# A nanobody against a bacterial nucleotidyltransferase domain: reading the interface change by change

## The face of the target

The binder covers a compact patch on the target where a loop runs into a helix. Nonpolar and aromatic side chains sit at its center, a serine lies on one side, and acidic residues line the edges, with a few arginines close by. The target is a nucleotidyltransferase domain-containing protein from Bacteria, a family whose members transfer nucleotide groups. The binder is a nanobody, a single antibody domain that reaches its target mainly through three loops, CDR1, CDR2 and CDR3.

Target sequence: MIFGLSPEQQRYIFTKVVRPLRGLGLKVFCYGSRARGTQKPFSDLDLMIEGSPSLENRRTAASIQEELTEGNFPLKVDLVFLDDFAVSYRPGYEKDKREWPEL

Starting binder sequence: EVQLQESGGGLVQAGGSLRLSCAASGRTSSISIVGWFRQAPGKEREFVAEIILEEGATYYADSVKGRFTISRDNAKNTVYLQMNSLKPEDTAVYYCAAVGRGGPSFAYWGQGTQVTVSS

Structure prediction before any mutation:
């Protein structure tokens, strides 16, 4: 249900990543192994941003990514815009993606 | 740490042709897909074409299908975009981009090369 994350980890990602991006009108989805339920304990957390890839939105996402990289979150978090996703991978993404829940 | 360098941009008349090159250097064995994007003034960057380096499979935006051809020379770590039947609306800065082994998104970007199509 929670992408293989502890409640504390889920709350951290919601507060630091998902809510700020939603506040800009963007949607946040999990994809990859954690969305499929095939993750290992140390698997990356792969997050997709759907919405306008404006310069302002990209700057905010980059700032969030930098904070995650410099902080103490135990997993690597990859935060990407759908517009930068390779076309050949998009069908798989659409099949697997799961919107981040409210908590 | 992959570096991408575009070349081959310039001014061309409508109906003409131009060939862009994207030379990759650094850890080139770590890239799996190379693509071309373009950005016209006042517009968002848009996808043009991509090629899967190992397989040679290609994908194109509808606006360029039949006119543009992406190809690769893996021995030279270079990808090409042959642009034929150019139109004024093809005017843009063209960027080469690459997908790394660790993820499915374009993470490496060149500095861009200007293409200007005059009528």
């Amino acid at each position: 249900m929670i992408f293989g994350l502890s409640p504390e980890q889920q709350r951290y990602i919601f507060t630091k990543v998902v809510r700020p991006l939603r506040g800009l009108g963007l949607k946040v989805f999990c994809y990859g192994s954690r969305a499929r339920g095939t993750q290992k304990p140390f698997s990356d957390l792969d997050l997709m941003i759907e919405g306008s890839p404006s310069l302002e939105n990209r700057r905010t996402a980059a700032s969030i990514q930098e904070e995650l990289t410099e902080g103490n979150f135990p997993l690597k978090v990859d935060l990407v815009f759908l517009d930068d996703f390779a076309v050949s991978y998009r069908p798989g993404y659409e099949k697997d993606k799961r919107e981040w829940p409210e908590l | 740490e992959v570096q991408l360098q575009e070349s081959g941009g310039g001014l061309v008349q409508a109906g003409g042709s131009l060939r862009l090159s994207c030379a990759a250097s650094g850890r080139t064995s770590s890239i799996s897909i190379v693509g071309w994007f373009r950005q016209a003034p006042g517009k968002e960057r848009e996808f043009v074409a991509e090629i899967i380096l190992e397989e040679g499979a290609t994908y194109y935006a509808d606006s360029v299908k039949g006119r543009f051809t992406i190809s690769r020379d893996n021995a030279k770590n270079t990808v090409y975009l042959q642009m034929n039947s150019l139109k004024p609306e093809d005017t843009a800065v063209y960027y080469c981009a690459a997908v790394g082994r660790g993820g499915p998104s374009f993470a490496y970007w060149g500095q861009g090369t200007q293409v200007t199509v005059s009528s």

Residues are numbered sequentially along each chain. The structures and the binding outcomes here are all computed from predicted interfaces; nobody has measured them.

In the starting design, CDR3 lies along the target's loop residues F85 and A86. Binder P104 and F106 pack there, and each also makes a backbone-to-backbone hydrogen bond, P104 with target A86 and F106 with target D84. CDR2 covers the start of the helix. Binder Y59 packs on target V87 and S88, while the side chain of binder E50 hydrogen-bonds to the backbone of both residues and to the S88 side chain. In CDR1, binder I33 packs on target Y89. From the framework, binder R45 forms a salt bridge with target D84, F47 packs on V87, and E44 packs on P53.

## The loop at F85 and A86

The first mutant carries I33M, Y59A, S105P and F106S. In the starting design, I33 packs on target Y89, Y59 on V87 and S88, S105 on F85, and F106 on F85 and A86. The mutant is a far poorer predicted binder, so the starting design remains the working design. The model no longer settles on a dependable placement, and no new contacts can be read. One likely contributor is F106S, which puts a small polar side chain where an aromatic ring had covered nonpolar surface, though four changes arrive together.

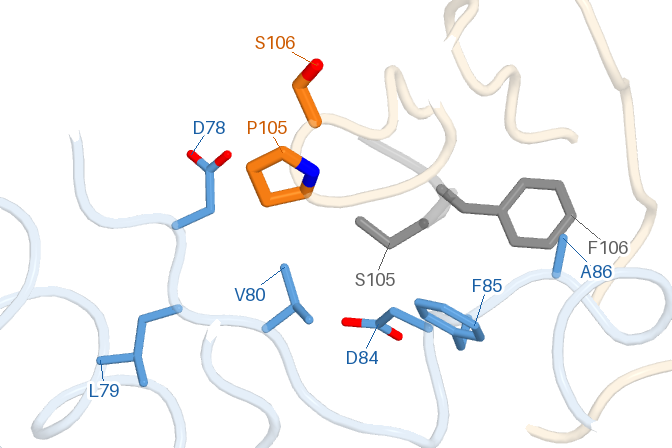
Close-up of S105P and F106S near target D84, F85 and A86, with the old side chains gray, the new ones orange and the target's residues blue. Each close-up shows one of several predicted models, with close polar atoms joined by dashes; the text counts only contacts that most of the models share.

The next mutant combines E55K in CDR2 with G100P in CDR3. Neither old residue has a steady contact with the target. This pair is predicted to boost binding, and both changes are carried forward into the working design. K55 and P100 do not touch the target steadily either, so the contacts do not explain the gain, and the two changes cannot be told apart.

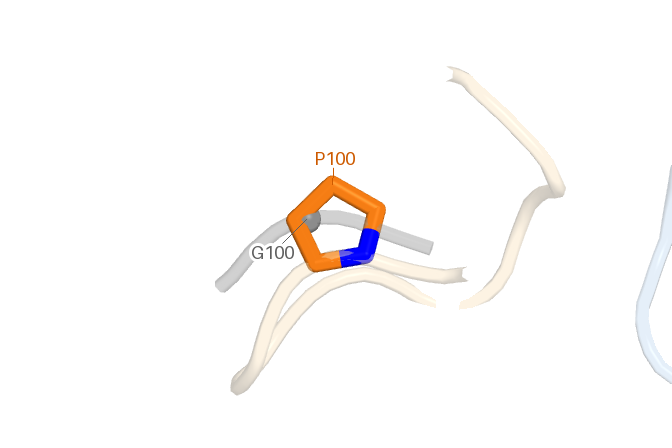
Close-up of G100P, with no target residue near enough to be drawn.

I52M, Y59A, P104R and F106L come next. I52 only grazes target S88. Y59 packs on V87 and S88, P104 on F85 and Y89, and F106 on F85 and A86. Predicted affinity is much lower, and the working design stays as it is. R104 actually gains ground, adding contact with target Y31 and a salt bridge with D46. M52 still grazes S88, but A59 has no steady contact, and L106 keeps its backbone hydrogen bond with D84 while losing its packing on F85 and A86. Binder E50 also loses its packing on A86. The lost aromatic contacts probably outweigh the new charge pair.

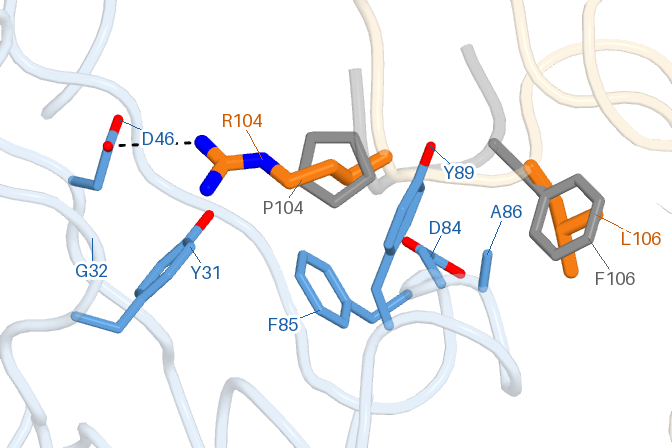
Close-up of P104R and F106L, with target Y31, D46, F85, A86 and Y89 among the residues drawn.

Another mutant changes four CDR3 residues: P100L, R101K, S105A and F106Y. P100 and R101 have no steady target contact, S105 lightly touches V80, D84, F85 and A86, and F106 packs on F85 and A86. The result is computed to be about even with the working design, which is left unchanged. A105 now packs on target V80, and Y106 repeats every listed contact of F106, including the backbone hydrogen bond with D84. A plausible reading is that tyrosine serves here because it keeps the aromatic ring.

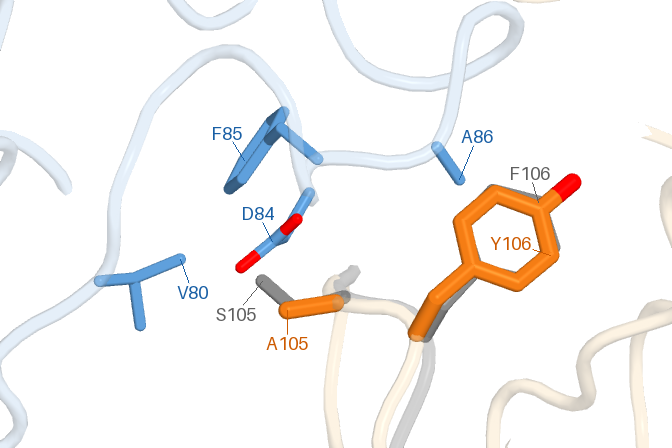
Close-up of S105A and F106Y beside target V80, D84, F85 and A86.

## Y89 and the helix start

Here I33S, Y59F, G103F and S105G are made together. I33 packs on target Y89, Y59 packs on V87 and S88, G103 lightly touches Y89, and S105 makes its light contacts around F85. The combination is computed to be highly unfavorable and is not kept. With no reliable placement of the mutant, there are no new contacts to compare. Y59F removes only a hydroxyl group and keeps the ring, but nothing here separates its effect from the other three changes, so the cause stays open.

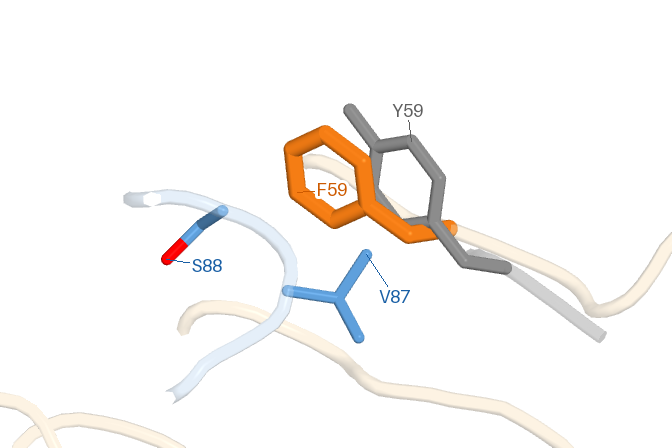
Close-up of Y59F beside target V87 and S88.

A further mutant has I33W, Y59V, P104I and F106N. The old residues are I33 on target Y89, Y59 on V87 and S88, P104 on F85 and Y89, and F106 on F85 and A86. Binding is predicted to diminish sharply, and the working design holds its place. Again the predicted complex is too uncertain to yield contacts. F106N may be part of the problem, since asparagine is polar and has no aromatic ring to lay against F85 and A86.

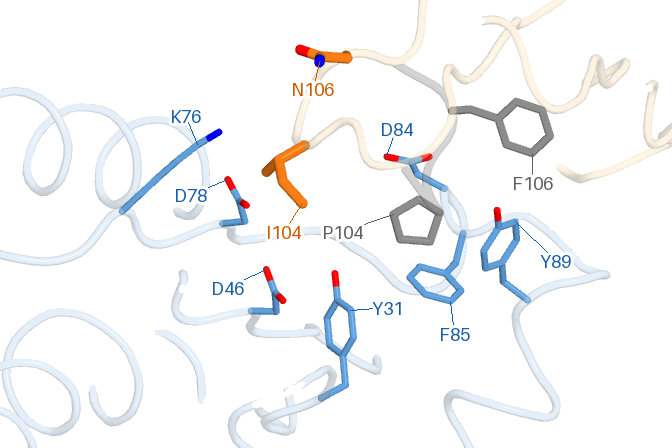
Close-up of P104I and F106N, with target D84, F85 and Y89 among the residues drawn.

I52T, V99L, P104W and F106N form the following mutant. I52 and V99 only graze the target, at S88 and A86 respectively, whereas P104 packs on F85 and Y89 and F106 on F85 and A86. This is a much poorer predicted binder, and none of its changes is adopted. No trustworthy arrangement emerges from the model. Polar N106 in place of the phenylalanine is again a reasonable suspect, but the larger tryptophan at 104 and the changes at 52 and 99 cannot be cleared.

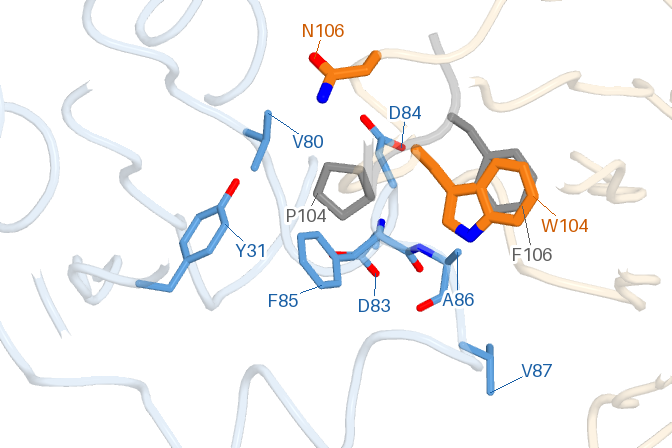
Close-up of P104W and F106N, with target V80, D84, F85, A86 and V87 among the residues drawn.

## The Y89 and D78 side

P104R is now made alone. P104 packs on target F85 and Y89 and shares a backbone-to-backbone hydrogen bond with A86. The mutant is a better predicted binder, and R104 joins the working design. Its listed contacts are the same as those of P104, so they do not account for the gain. A positive charge near the target's acidic residues may help, though no salt bridge appears in this model. Because the change stands alone, the predicted benefit belongs to it.

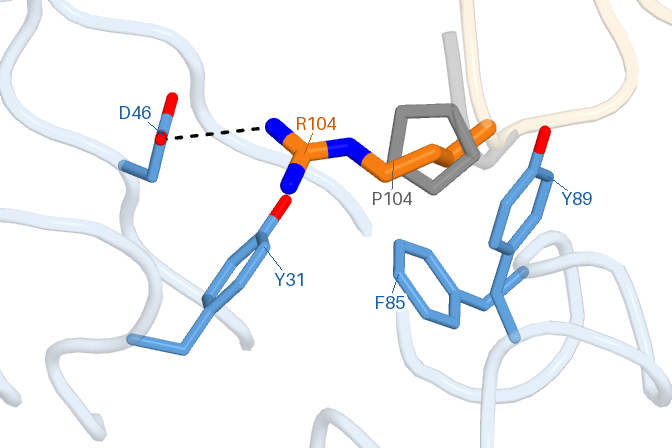
Close-up of P104R near target Y31, D46, F85 and Y89.

The mutant after that combines I33P, V34M, G103R and S105A. I33 packs on target Y89, V34 has no steady contact, G103 grazes Y89, and S105 lightly touches V80, D84, F85 and A86. Predicted affinity is higher, and all four changes enter the working design. P33 now packs on target A86 instead of Y89, M34 still touches nothing steadily, R103 forms a salt bridge with D78, and A105 packs on V80 and F85. The new pairing of opposite charges is a likely contributor, but the gain belongs to the group.

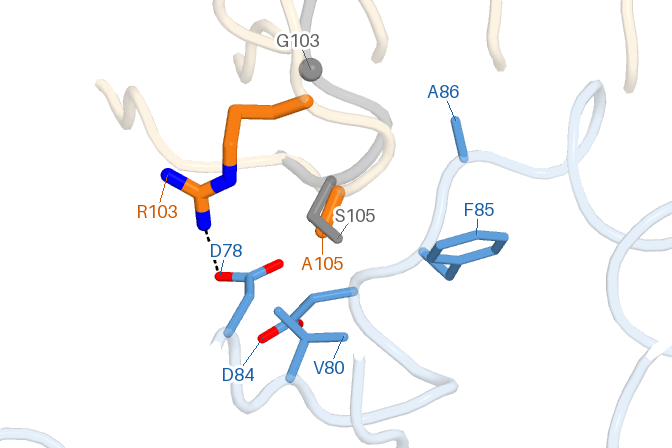
Close-up of G103R and S105A, with target D78, V80 and F85 among the residues drawn.

I52Q, Y59M, R103D and F106M are tested against this updated design. I52 now packs on target S88, Y59 on V87 and S88, and F106 on F85 and A86, while R103 pairs with D78. The mutant is predicted to diminish binding greatly, and it is set aside. Q52 loses its steady contact, M59 keeps V87 but not S88, and M106 keeps only the backbone hydrogen bond with D84. D103 places a negative charge near the negative D78, which probably adds repulsion to those losses.

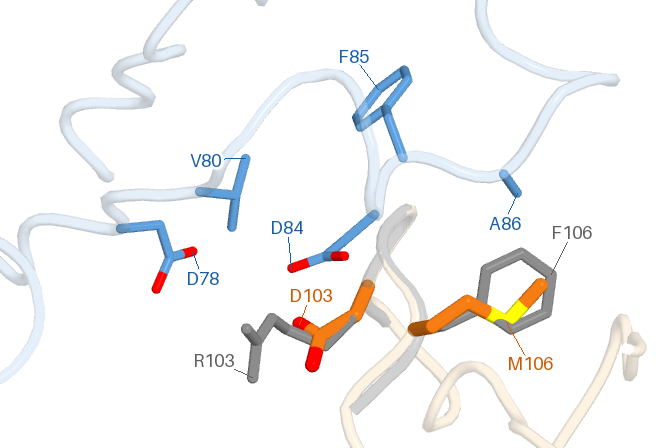
Close-up of R103D and F106M, with target D78, D84, F85 and A86 among the residues drawn.

## S88 and the CDR2 side

The pair I52T and V99G follows. I52 packs on target S88, and V99 lightly touches A86. The pair is computed to be very unfavorable, leaving the working design unaltered. T52 merely grazes S88, and G99 has no steady contact. Both new side chains are smaller and offer less nonpolar surface, which may contribute, although the lost contacts look modest beside so large a predicted drop.

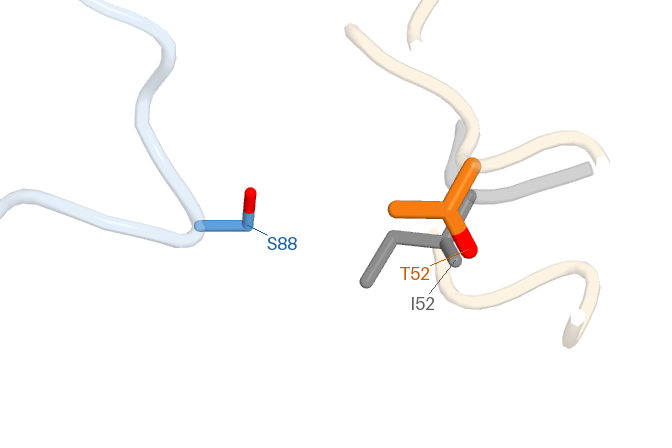
Close-up of I52T beside target S88.

E50Y is combined with R103H. E50 packs on target A86 and V87, and its side chain hydrogen-bonds to the backbone of V87 and S88 and to the S88 side chain. R103 forms the salt bridge with D78. Predicted affinity falls steeply, and both original residues stay. The binding arrangement becomes too unclear for contacts to be assigned. Tyrosine lacks the carboxylate of E50, so the loss of that hydrogen-bonding group is a plausible cause, with the weaker positive charge of histidine at 103 as a possible second one.

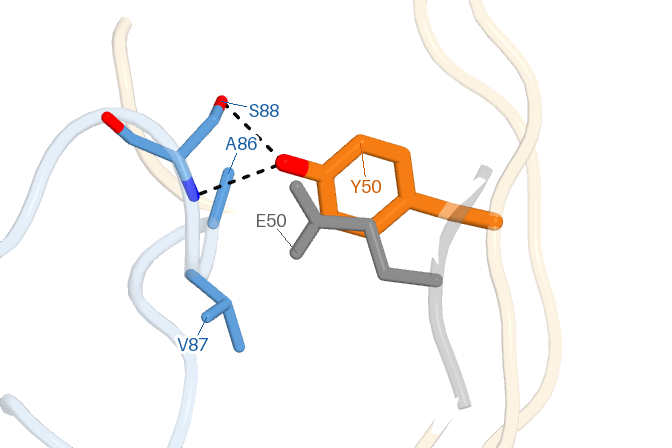
Close-up of E50Y beside target A86, V87 and S88.

## V80, F85 and the CDR3 loop

A105T and F106L are made side by side in CDR3. A105 packs on target V80 and F85, and F106 packs on F85 and A86. This mutant is a far poorer predicted binder, and the working design stands. T105 touches V80, D84 and F85, so its own contacts hold up. L106 keeps the backbone hydrogen bond with D84 but no longer packs on F85 or A86. Elsewhere, binder P33 loses A86 and R45 loses its salt bridge with D84. Replacing the aromatic ring is the likelier weakness, though the pair is not separated.

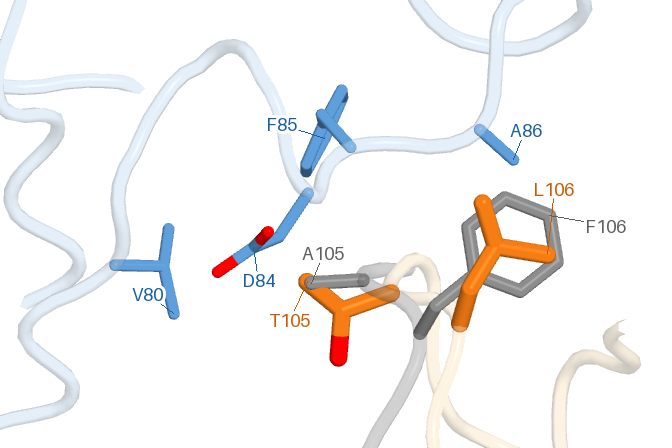
Close-up of A105T and F106L beside target V80, D84, F85 and A86.

Another mutant pairs F106L with I52M. F106 packs on target F85 and A86, and I52 packs on S88. Binding is predicted to weaken severely, so neither change is kept. M52 holds S88 and adds Y89, and binder P33 gains Y89 as well. L106 again retains only its backbone hydrogen bond with D84, and A105 loses F85. Added contacts around Y89 do not seem to make up for the missing aromatic packing.

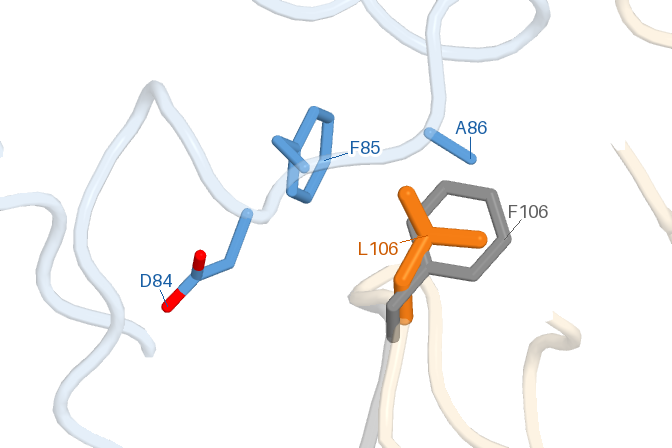
Close-up of F106L beside target D84, F85 and A86.

Y59G, R103I, A105R and F106L make up the next mutant. Y59 packs on target V87 and S88, R103 pairs with D78, A105 packs on V80 and F85, and F106 packs on F85 and A86. It is computed to be far less favorable than the working design, which does not change. The model offers no firm placement. Several losses are plausible at once: glycine has no side chain to cover the helix start, and isoleucine has no charge to offer D78.

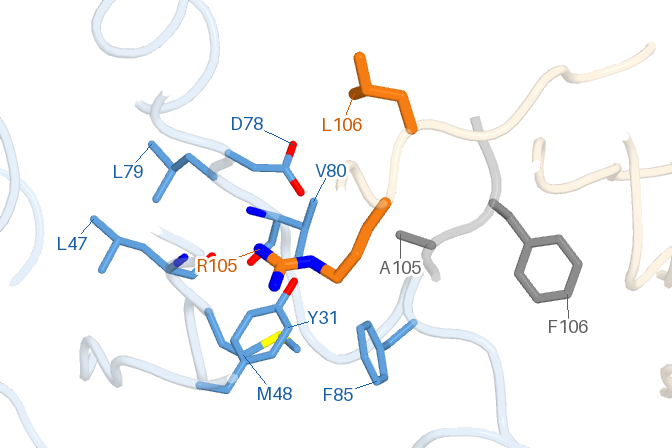
Close-up of A105R and F106L, with target D78, V80 and F85 among the residues drawn.

With Y59Q, R103K, A105M and F106R, the same four positions change again. The old contacts are those just described: V87 and S88 for Y59, D78 for R103, V80 and F85 for A105, and F85 and A86 for F106. Predicted affinity is much lower, and the changes are dropped. The binder shifts to a different pose. There, Q59 grazes target S54, K103 packs on V80 without pairing with D78, M105 packs on A61, A62, L79 and F81, and R106 only brushes A62. Charged R106 is poorly suited to the nonpolar surface that F106 covered, which may help explain the shift.

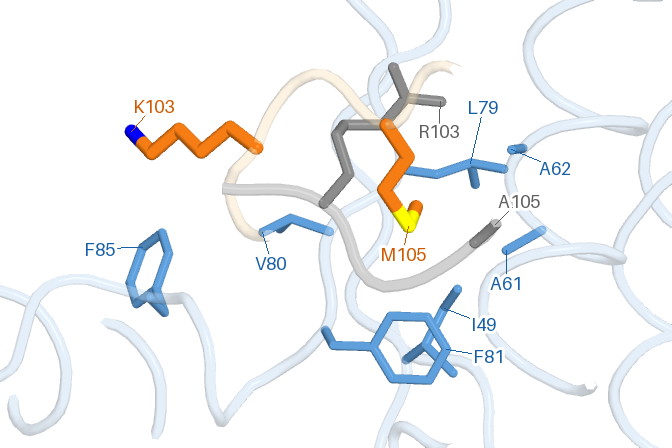
Close-up of R103K and A105M, with target A61, A62, L79, V80 and F81 among the residues drawn.

The overall best is therefore the working design that carries I33P, V34M, E55K, G100P, G103R, P104R and S105A. It is predicted to bind far better than the starting design.

Final binder sequence: EVQLQESGGGLVQAGGSLRLSCAASGRTSSISPMGWFRQAPGKEREFVAEIILEKGATYYADSVKGRFTISRDNAKNTVYLQMNSLKPEDTAVYYCAAVPRGRRAFAYWGQGTQVTVSS

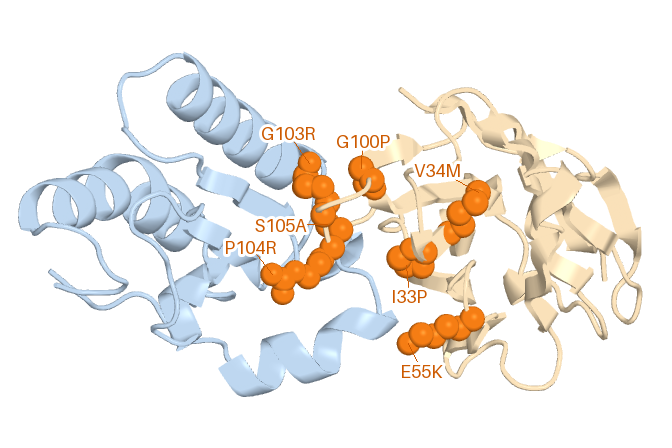
The whole final complex, with the target pale blue, the binder pale orange and the side chains that differ from the start shown as orange spheres.

## What this target wants from a binder

The predictions favor an aromatic side chain at binder position 106, against target F85 and A86. Phenylalanine serves, and tyrosine holds even in the one mutant that has it. Serine, asparagine, leucine, methionine and arginine all appear in much poorer predicted binders. Leucine and methionine show that the backbone hydrogen bond with D84 can survive while the packing is lost. None of these changes was made alone, so the evidence is consistent rather than conclusive.

On the CDR2 side, the predictions favor keeping E50 for its hydrogen bonds at V87 and S88, Y59 for its packing on the same residues, and I52 for its contact with S88. Every mutant that alters one of them fares far worse, but always in company, and even the mild Y59F is untested by itself.

Near the acidic residues, positive charge looks useful. Arginine at 104 has the firmest support because it improves the prediction alone. Arginine at 103 pairs with D78 and arrives in a favorable group; aspartate there is best avoided, and lysine, histidine and isoleucine have no support so far.

At 105, a small alanine suits the contact with V80 and F85, while proline, glycine, threonine, arginine and methionine occur only in poorer predicted combinations. At 33, proline is favored within its group, and methionine, serine and tryptophan are not. K55 and P100 are worth keeping as a pair, although their contacts give no reason why. The most useful next comparisons would be single changes at 106, 59 and 103.